Changes to a minibinder against a CinA C-terminal domain-containing protein

The target was a CinA C-terminal domain-containing protein from Planctomycetota.

Target sequence: MTQQDAMDEVAFRAFDLLIRTRNVLVTAESCTAGLIAATLARVPGMSACLAGSFVVYQIDSKVAWLEVPAEMIIQHDVVSLQVAETMAVQALRKTAHATIAMSITGHLGPAAPEGLDGVAWLGFAGAGMAVSSKQFLLEVDALQSEPDKRSLFVRHERQKAAVVKSLAFLCHRLAEQGRVRLTS

Starting binder sequence: SEEAREADEAFFDVDFDDLSAVELAEELREYIDARNRVPDDEYVAFRREYAREHGIEEVYEEMLRELRR

Predicted complex (target, then binder):
């Protein structure tokens, strides 16, 4: 299975679970730059459960559009649990018709801060859910690329991996939510 | 149903921290395929009605076939 095949797979499974749990999703995307929403939109009928996306690529856009406090970004790096959680909370707050929000911020490289290369944080917020986050390491097989194009290849493959991992964890959280409703 | 509960429990035991992106996609495929095999599942009936209401039954089934190759 290629990463493109994996992206289509998780998008279809996300649709199944969004419909099953009767959720409407809003996203807040930084490093994926709208690719989560675009990947979901490949599934016919997704318009019933995807509200839209805040593509907050620059720090200033996170502050201006989602009201992420600038001091939080200064204190905790833009790729942090604090920023990811705040992005999700604010996306949900600003989207009255959404029931769940998911955010992502990550360092795809090159030139990531030391110790943060390939690190991403996913944030979640929703009705009946505690605000939560998850850290990923975006590992890719760089040996598939030509040596002189390796950092660009890694960046592109990390972006795809970020979409797959984000949607996979969304599915896990939706399945978890469905399980709790059945037992309450 | 009992089958649905068993599929849910197997999926929740997956350690997502140890899996690659492709491996996570495979686990999700197995989970949803298990839920789709449950007869008289309320979700399957709802999904079919949804596809009918939006006129996408054929496209939806085509996508399912492409993903299962």
């Amino acid at each position: 299975m290629t990463q493109q095949d994996a992206m289509d797979e998780v998008a279809f499974r996300a649709f199944d679970l969004l419909i099953r749990t009767r959720n409407v999703l809003v996203t807040a995307e930084s490093c994926t730059a709208g690719l989560i929403a675009a990947t979901l939109a490949r599934v016919p009928g997704m318009s019933a459960c995807l509200a839209g996306s805040f593509v907050v690529y620059q720090i200033d856009s996170k502050v201006a559009w989602l009201e992420v406090p600038a001091e939080m970004i200064i204190q905790h790096d833009v790729v942090s649990l604090q920023v990811a959680e705040t992005m999700a909370v604010q996306a949900l707050r600003k989207t009255a018709h959404a029931t769940i929000a998911m955010s992502i911020t990550g360092h795809l490289g090159p030139a990531a801060p030391e110790g943060l290369d390939g690190v991403a944080w996913l944030g979640f917020a929703g009705a009946g859910m505690a605000v939560s986050s998850k850290q990923f390491l975006l590992e890719v097989d760089a040996l598939q690329s030509e040596p002189d194009k390796r950092s660009l290849f890694v960046r592109h493959e990390r972006q795809k991996a970020a979409v797959v991992k984000s949607l996979a964890f969304l599915c896990h959280r939706l399945a978890e939510q469905g399980r709790v409703r059945l037992t309450s | 149903s009992e089958e649905a509960r068993e599929a849910d429990e197997a999926f929740f035991d997956v350690d997502f921290d140890d899996l690659s992106a492709v491996e996570l996609a495979e686990e999700l495929r197995e989970y949803i395929d298990a839920r789709n095999r449950v007869p008289d599942d309320e979700y399957v009936a709802f999904r079919r009605e949804y596809a009918r209401e939006h006129g996408i039954e054929e496209v939806y089934e085509e996508m399912l076939r492409e993903l299962r190759r």

Every structure and ranking here was computed, and none was measured.

1. The first mutant combined Y43R, F46R and R47M in the binder's third helix. Y43 had hydrogen-bonded to target D16 and touched target R20, F46 had rested on target I19, and R47 had formed a salt bridge with D16. The mutant ranked worse than the start, which remained the current lead. It could not be placed reliably on the target, so no contacts explained the loss.

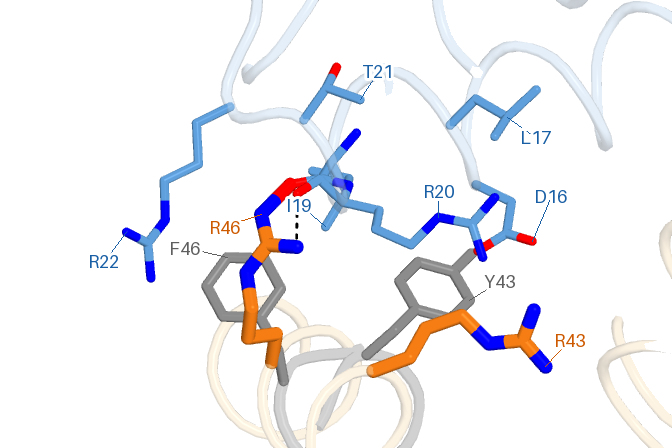
Binder Y43R and F46R near target D16, I19 and R20, with old side chains gray, new ones orange and target residues blue. Dashes in these pictures mark polar contacts in a single prediction; the text follows the consensus of the predictions, so the two can differ.

2. Next came S20D in a binder loop, F46Y in helix 3 and M63Y in helix 4. S20 had grazed target K165, F46 had contacted target I19, and M63 had lain against target F12 and V43. Together they were predicted to improve binding, and all were kept. Y46 added target R22, Y63 touched only F12, and D20 stayed peripheral, while binder R47 lost its salt bridge. Tyrosine's longer reach at 46 may have helped, though that change was not isolated.

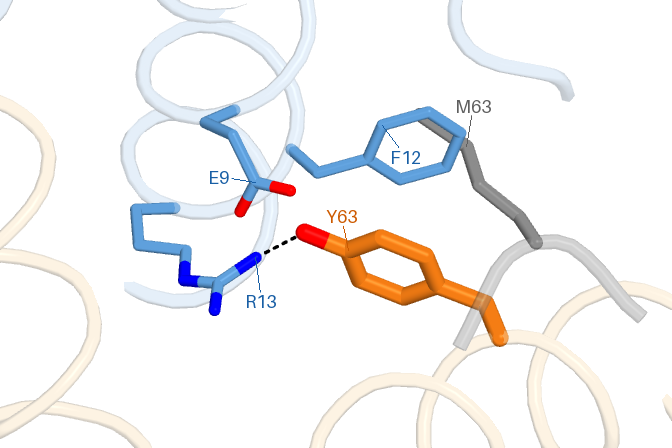
Binder M63Y near target E9, F12 and R13, with the old binder laid onto the new pose.

3. Y63M alone restored methionine where the binder's tyrosine had touched target F12. The ranking was essentially unchanged, and the current lead kept Y63. Methionine reached target F12, V43 and P44, suggesting that either side chain could serve this nonpolar patch in this background.

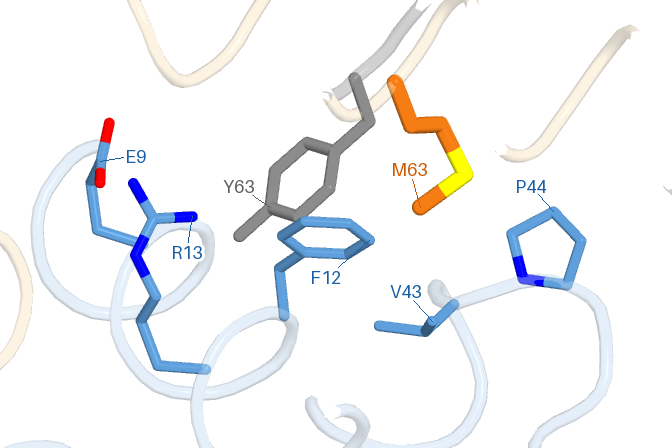
Binder Y63M beside target F12, V43 and P44.

4. I32T changed a binder helix 2 residue that had leaned on target R13, D16 and L17. This mutant ranked better and became the current lead. Threonine stayed against R13 and L17 and added a hydrogen bond to R13. Its small, hydroxyl-bearing side chain probably suited these partly charged surroundings better than isoleucine did.

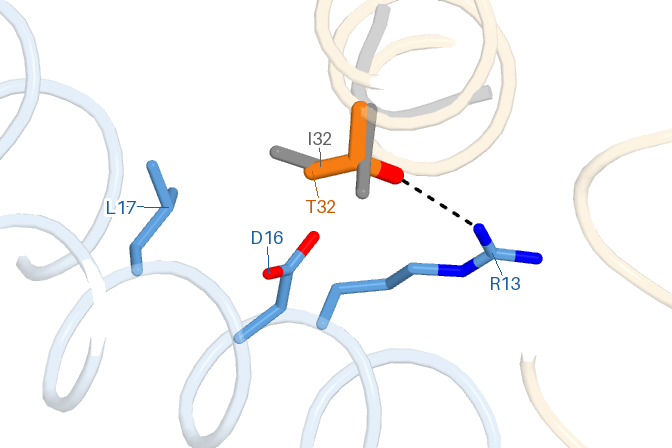
Binder I32T beside target R13, D16 and L17.

5. F11M, A21N and L67V altered binder helices 1, 2 and 4. F11 had contacted target H172 and A175, A21 had sat against target A161 and V164, and L67 had lacked a steady partner. The set was predicted to impair binding and was dropped. The binder sat differently, with N21 hydrogen-bonded to target Q135, M11 skimming target V164 and A168, and V67 against target D8. The new contacts apparently did not make up for the original fit.

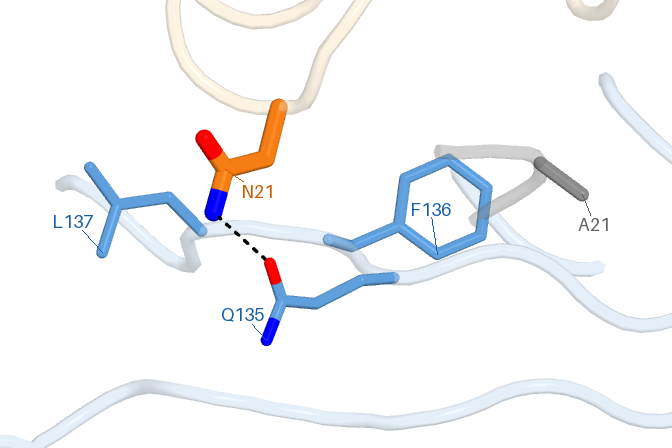
Binder A21N near target Q135, F136 and L137, with the old binder laid onto the new pose.

6. This mutant carried D18K in the binder's loop, E27R in helix 2, Y43S in helix 3 and E57G in helix 4. Only Y43 had steadily engaged the target, hydrogen-bonding to its D16 and touching its R20. The mutant ranked far better and became the current lead. S43 merely brushed R20, and the other new residues had no steady partners. Elsewhere, binder F11 gained target C171, binder F16 gained target F136, and binder F12 made a backbone hydrogen bond to target H172. The binder may have settled more favorably, but no single change could be credited.

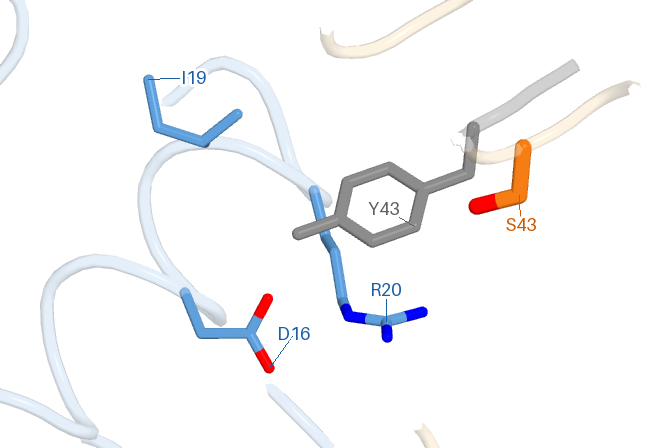
Binder Y43S near target D16, I19 and R20.

7. T32L, N36E, R47M and I56L spanned binder helices 2 to 4. T32 had hydrogen-bonded to target R13, and N36 to target D16 and R20. R47 had again been paired with D16, and I56 had touched target F15, G45 and A48. Predicted binding was greatly impaired, so the current lead stood. E36 formed a salt bridge with R20, but L32 lost the hydrogen bond, L56 kept only G45, and neither E36 nor M47 engaged D16. Stripping polar partners from that aspartate was a plausible cost.

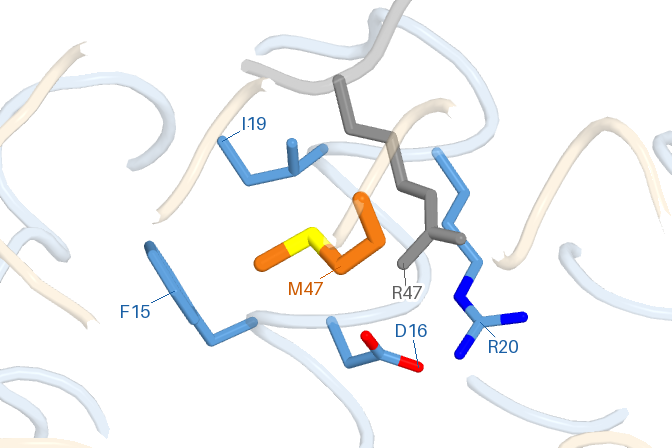
Binder R47M among target F15, D16, I19 and R20.

8. R27F, N36E and R47L replaced the binder's R27, which had no steady contact, and N36 and R47, both partners of target D16 and R20. The result ranked far worse and was discarded. No dependable arrangement emerged, although adding an acid near D16 while removing a positive charge may have been unfavorable.

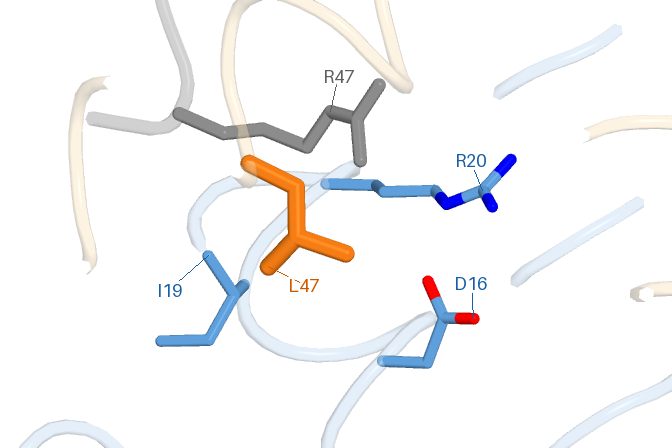
Binder R47L near target D16, I19 and R20.

9. D20Q neutralized a binder loop residue that had only grazed target K165. Predicted binding hardly moved, and D20 stayed. Glutamine made glancing contact with target E139 and K165, suggesting that the charge at this edge position mattered little.

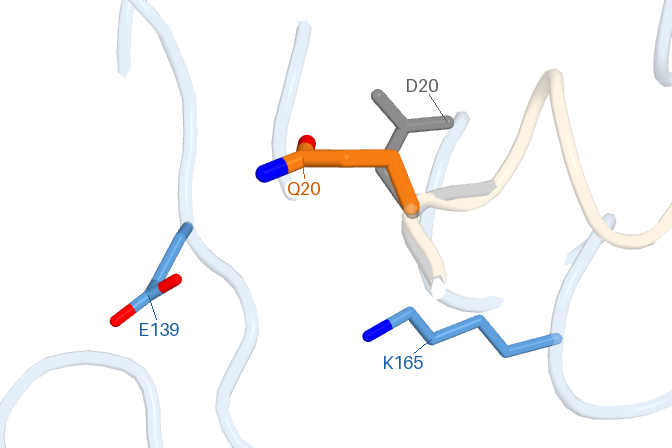
Binder D20Q near target E139 and K165.

10. A21I, T32E, R47Q and E66F came together. Binder A21 had fitted against target A161 and V164, T32 and R47 had bonded to target R13 and D16 respectively, and E66 in helix 4 had touched target F12. This mutant ranked far worse and was not kept. It gave no trustworthy complex, leaving crowding at 21 and lost polar bonds as guesses.

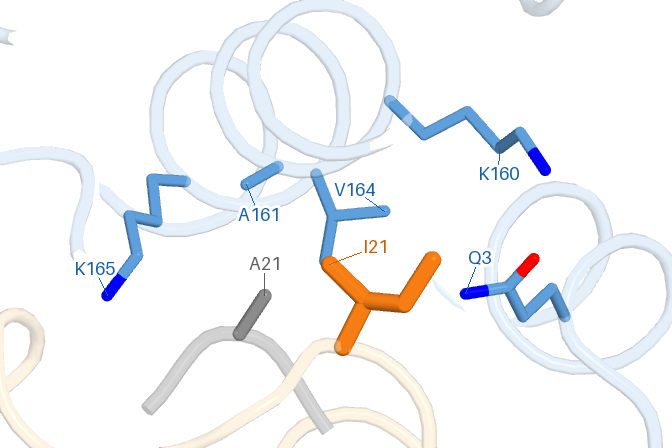
Binder A21I near target A161, V164 and K165.

11. Y63M was tried again in the current lead, where binder Y63 now lay against target F12, F15, D16 and V43 and hydrogen-bonded to the backbone of F12 and D16. This time it was predicted to impair binding severely, and tyrosine stayed. Methionine retained only F12 and F15 and had no hydroxyl for those bonds. The contrast with mutant 3 suggested that tyrosine became valuable once the surrounding interface let it make them.

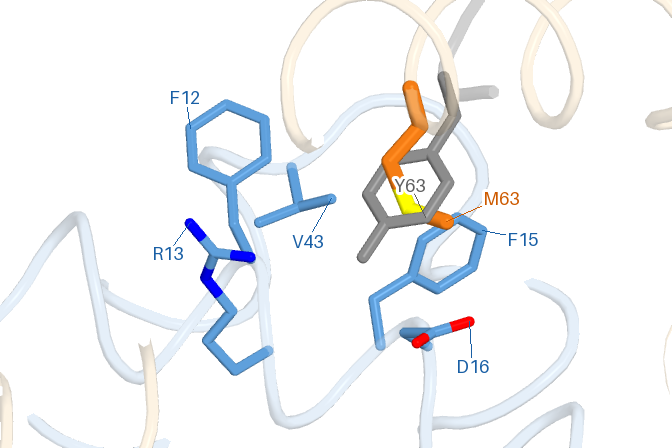
Binder Y63M among target F12, F15, D16 and V43.

12. A25F enlarged a binder helix 2 residue that had touched target A6. It ranked far worse, so alanine was retained. The ring reached target M1, A6, E9 and V10, but binder L28 lost target V10 and binder R29 lost target E9. The bulk probably disturbed the close fit of the helix, despite making more contacts of its own.

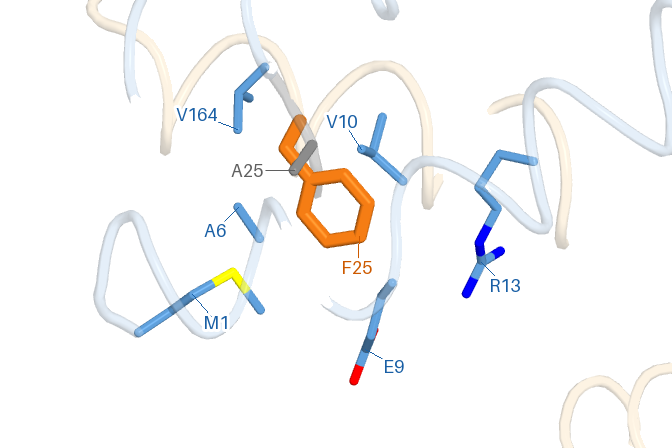
Binder A25F beside target M1, A6, E9 and V10.

13. D17T, L28Q and E66A were combined. In the binder's loop, D17 had formed a salt bridge with target K134. L28 in helix 2 had nestled among target V10, R13 and C171, and E66 had touched target F12. The mutant ranked far worse and was set aside. Its placement was too uncertain to read contacts, though a polar amide at the leucine site and the removal of K134's partner were both plausible costs.

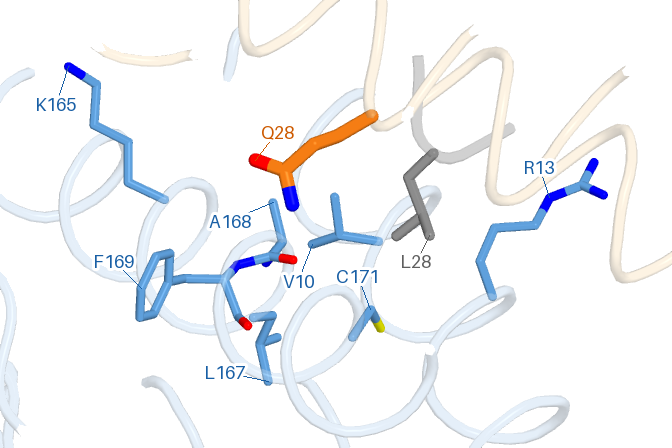
Binder L28Q near target V10, R13 and C171, with the mutant laid onto the earlier design's pose.

14. R47P changed the binder arginine that had paired with target D16 and lain along target I19 and R20. A large impairment of binding was predicted, and R47 stayed. Proline still touched I19 and R20 but could not form the salt bridge. Because proline also strains helices, the lost charge may have been only part of the reason.

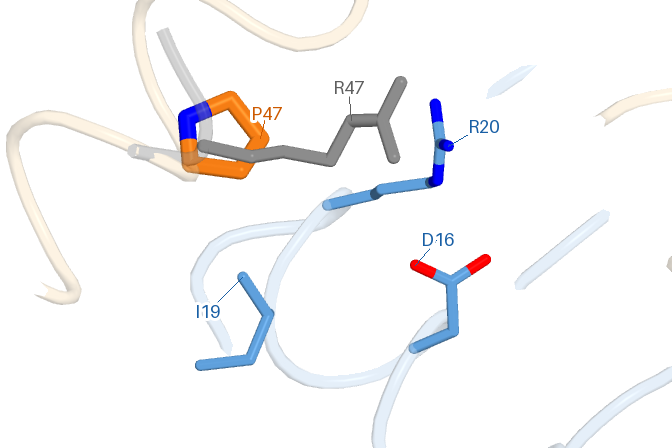
Binder R47P beside target D16, I19 and R20.

15. D17A, L28I and R35F followed. Binder D17 had paired with target K134, L28 had contacted target V10, R13 and C171, and R35 in helix 2 had sat near the like-charged target R20. The combination ranked far worse and was dropped. F35 rested on R20 and I28 added target A168, but the K134 salt bridge vanished, and binder F11 and F16 lost target C171 and F136 respectively. Those losses may have outweighed any relief from charge repulsion.

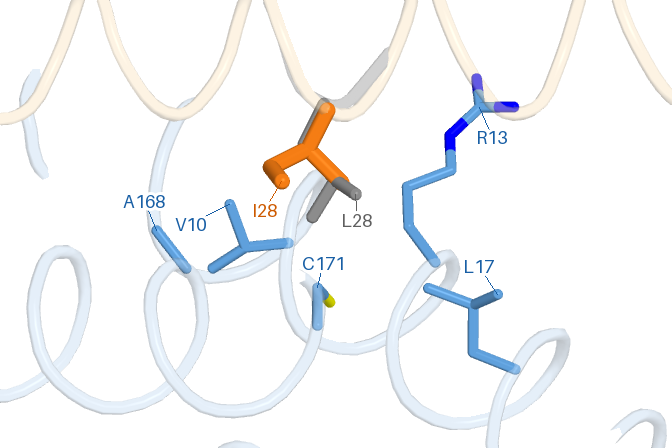
Binder L28I among target V10, R13, A168 and C171.

16. Y50D replaced a ring in binder helix 3 that had covered target I19 and R22. It was predicted to impair binding sharply and was not adopted. Aspartate scarcely reached I19, and binder I56 lost target G45. A short, charged side chain was probably a poor substitute for a broad aromatic surface here.

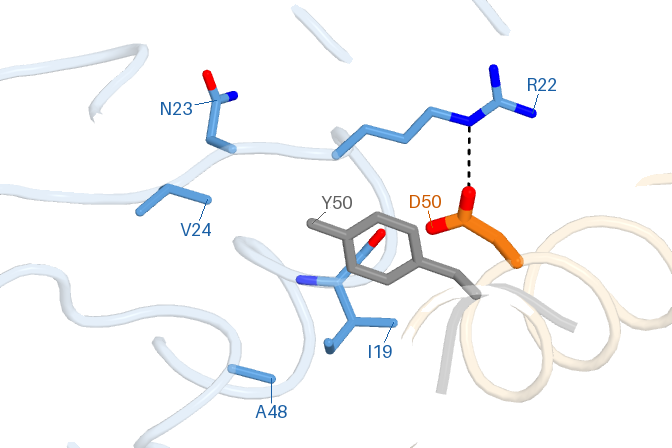
Binder Y50D near target I19, R22 and A48.

17. A25M, N36K and Y63N changed the binder's contact with target A6, its hydrogen-bonding partner for target D16 and R20, and its ring against target F12 and F15. The mutant ranked far worse, leaving the current lead in place. No reliable complex was available to explain this, although the single changes in mutants 11 and 12 made positions 63 and 25 reasonable suspects.

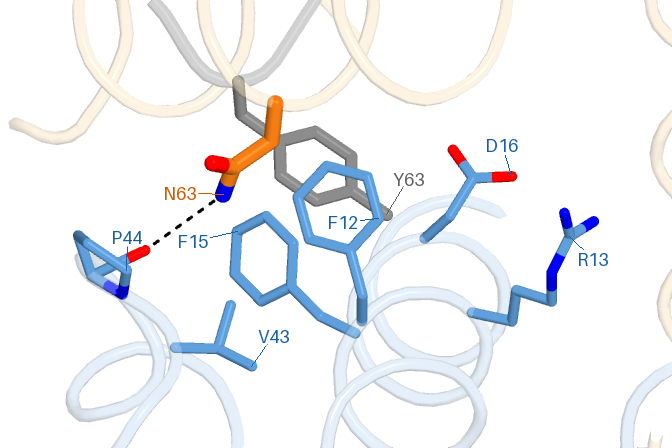
Binder Y63N near target F12, F15, D16 and V43.

18. F11G, L19I and L67V were made together. Binder F11 had covered target C171, H172 and A175, loop residue L19 had brushed target K165, and L67 had touched target F12. This set ranked far worse and was rejected. Its position on the target was uncertain, but glycine may have both removed aromatic packing and loosened helix 1.

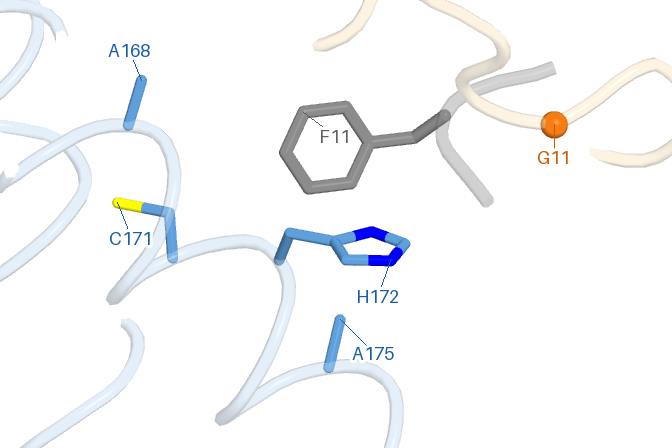
Binder F11G near target C171, H172 and A175.

The best design overall was mutant 6, which ranked far better than the start and had a confidently predicted interface. It carried D18K, S20D, E27R, I32T, Y43S, F46Y, E57G and M63Y.

Final binder sequence: SEEAREADEAFFDVDFDKLDAVELAERLREYTDARNRVPDDESVAYRREYAREHGIGEVYEEYLRELRR

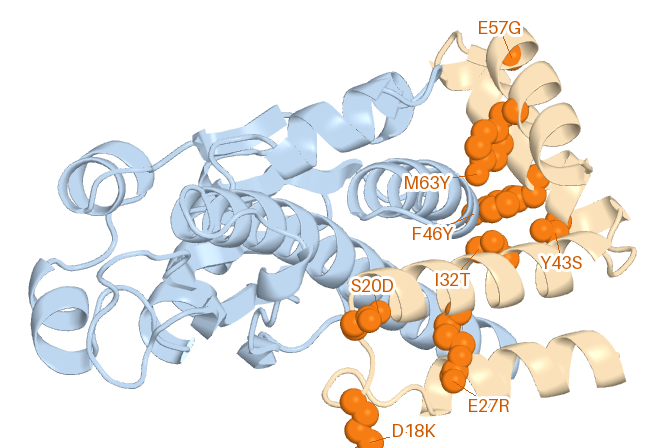
The final complex, with the target pale blue, the binder pale orange and side chains that differ from the start as orange spheres.

The clearest preferences came from single changes. On the binder, the predictions favored a small alanine at 25 against target A6, a hydrogen-bonding threonine at 32 beside target R13, and an aromatic ring at 50 over target I19 and R22. In the final interface they also favored tyrosine at 63, lying against target F12 and F15 and bonding to the target backbone. Arginine at 47 appeared to suit target D16, since every mutant replacing it ranked worse, although only proline was tried alone.

Other preferences rested on grouped changes or modelled contacts. These pointed to aromatic binder residues at 11, 12 and 16 around target H172, alanine at 21 against target A161 and V164, and leucine at 28 against target V10 and C171. They also supported binder D17 opposite target K134, binder N36 between target D16 and R20, and binder Y46 against target R22.

The predictions argued against bulk at binder position 25, proline at 47, a short acid at 50 and the loss of tyrosine at 63 once its hydrogen bonds had formed. More tentatively, they disfavored trading away the final design's polar partners for target D16 and K134, even when new contacts appeared elsewhere.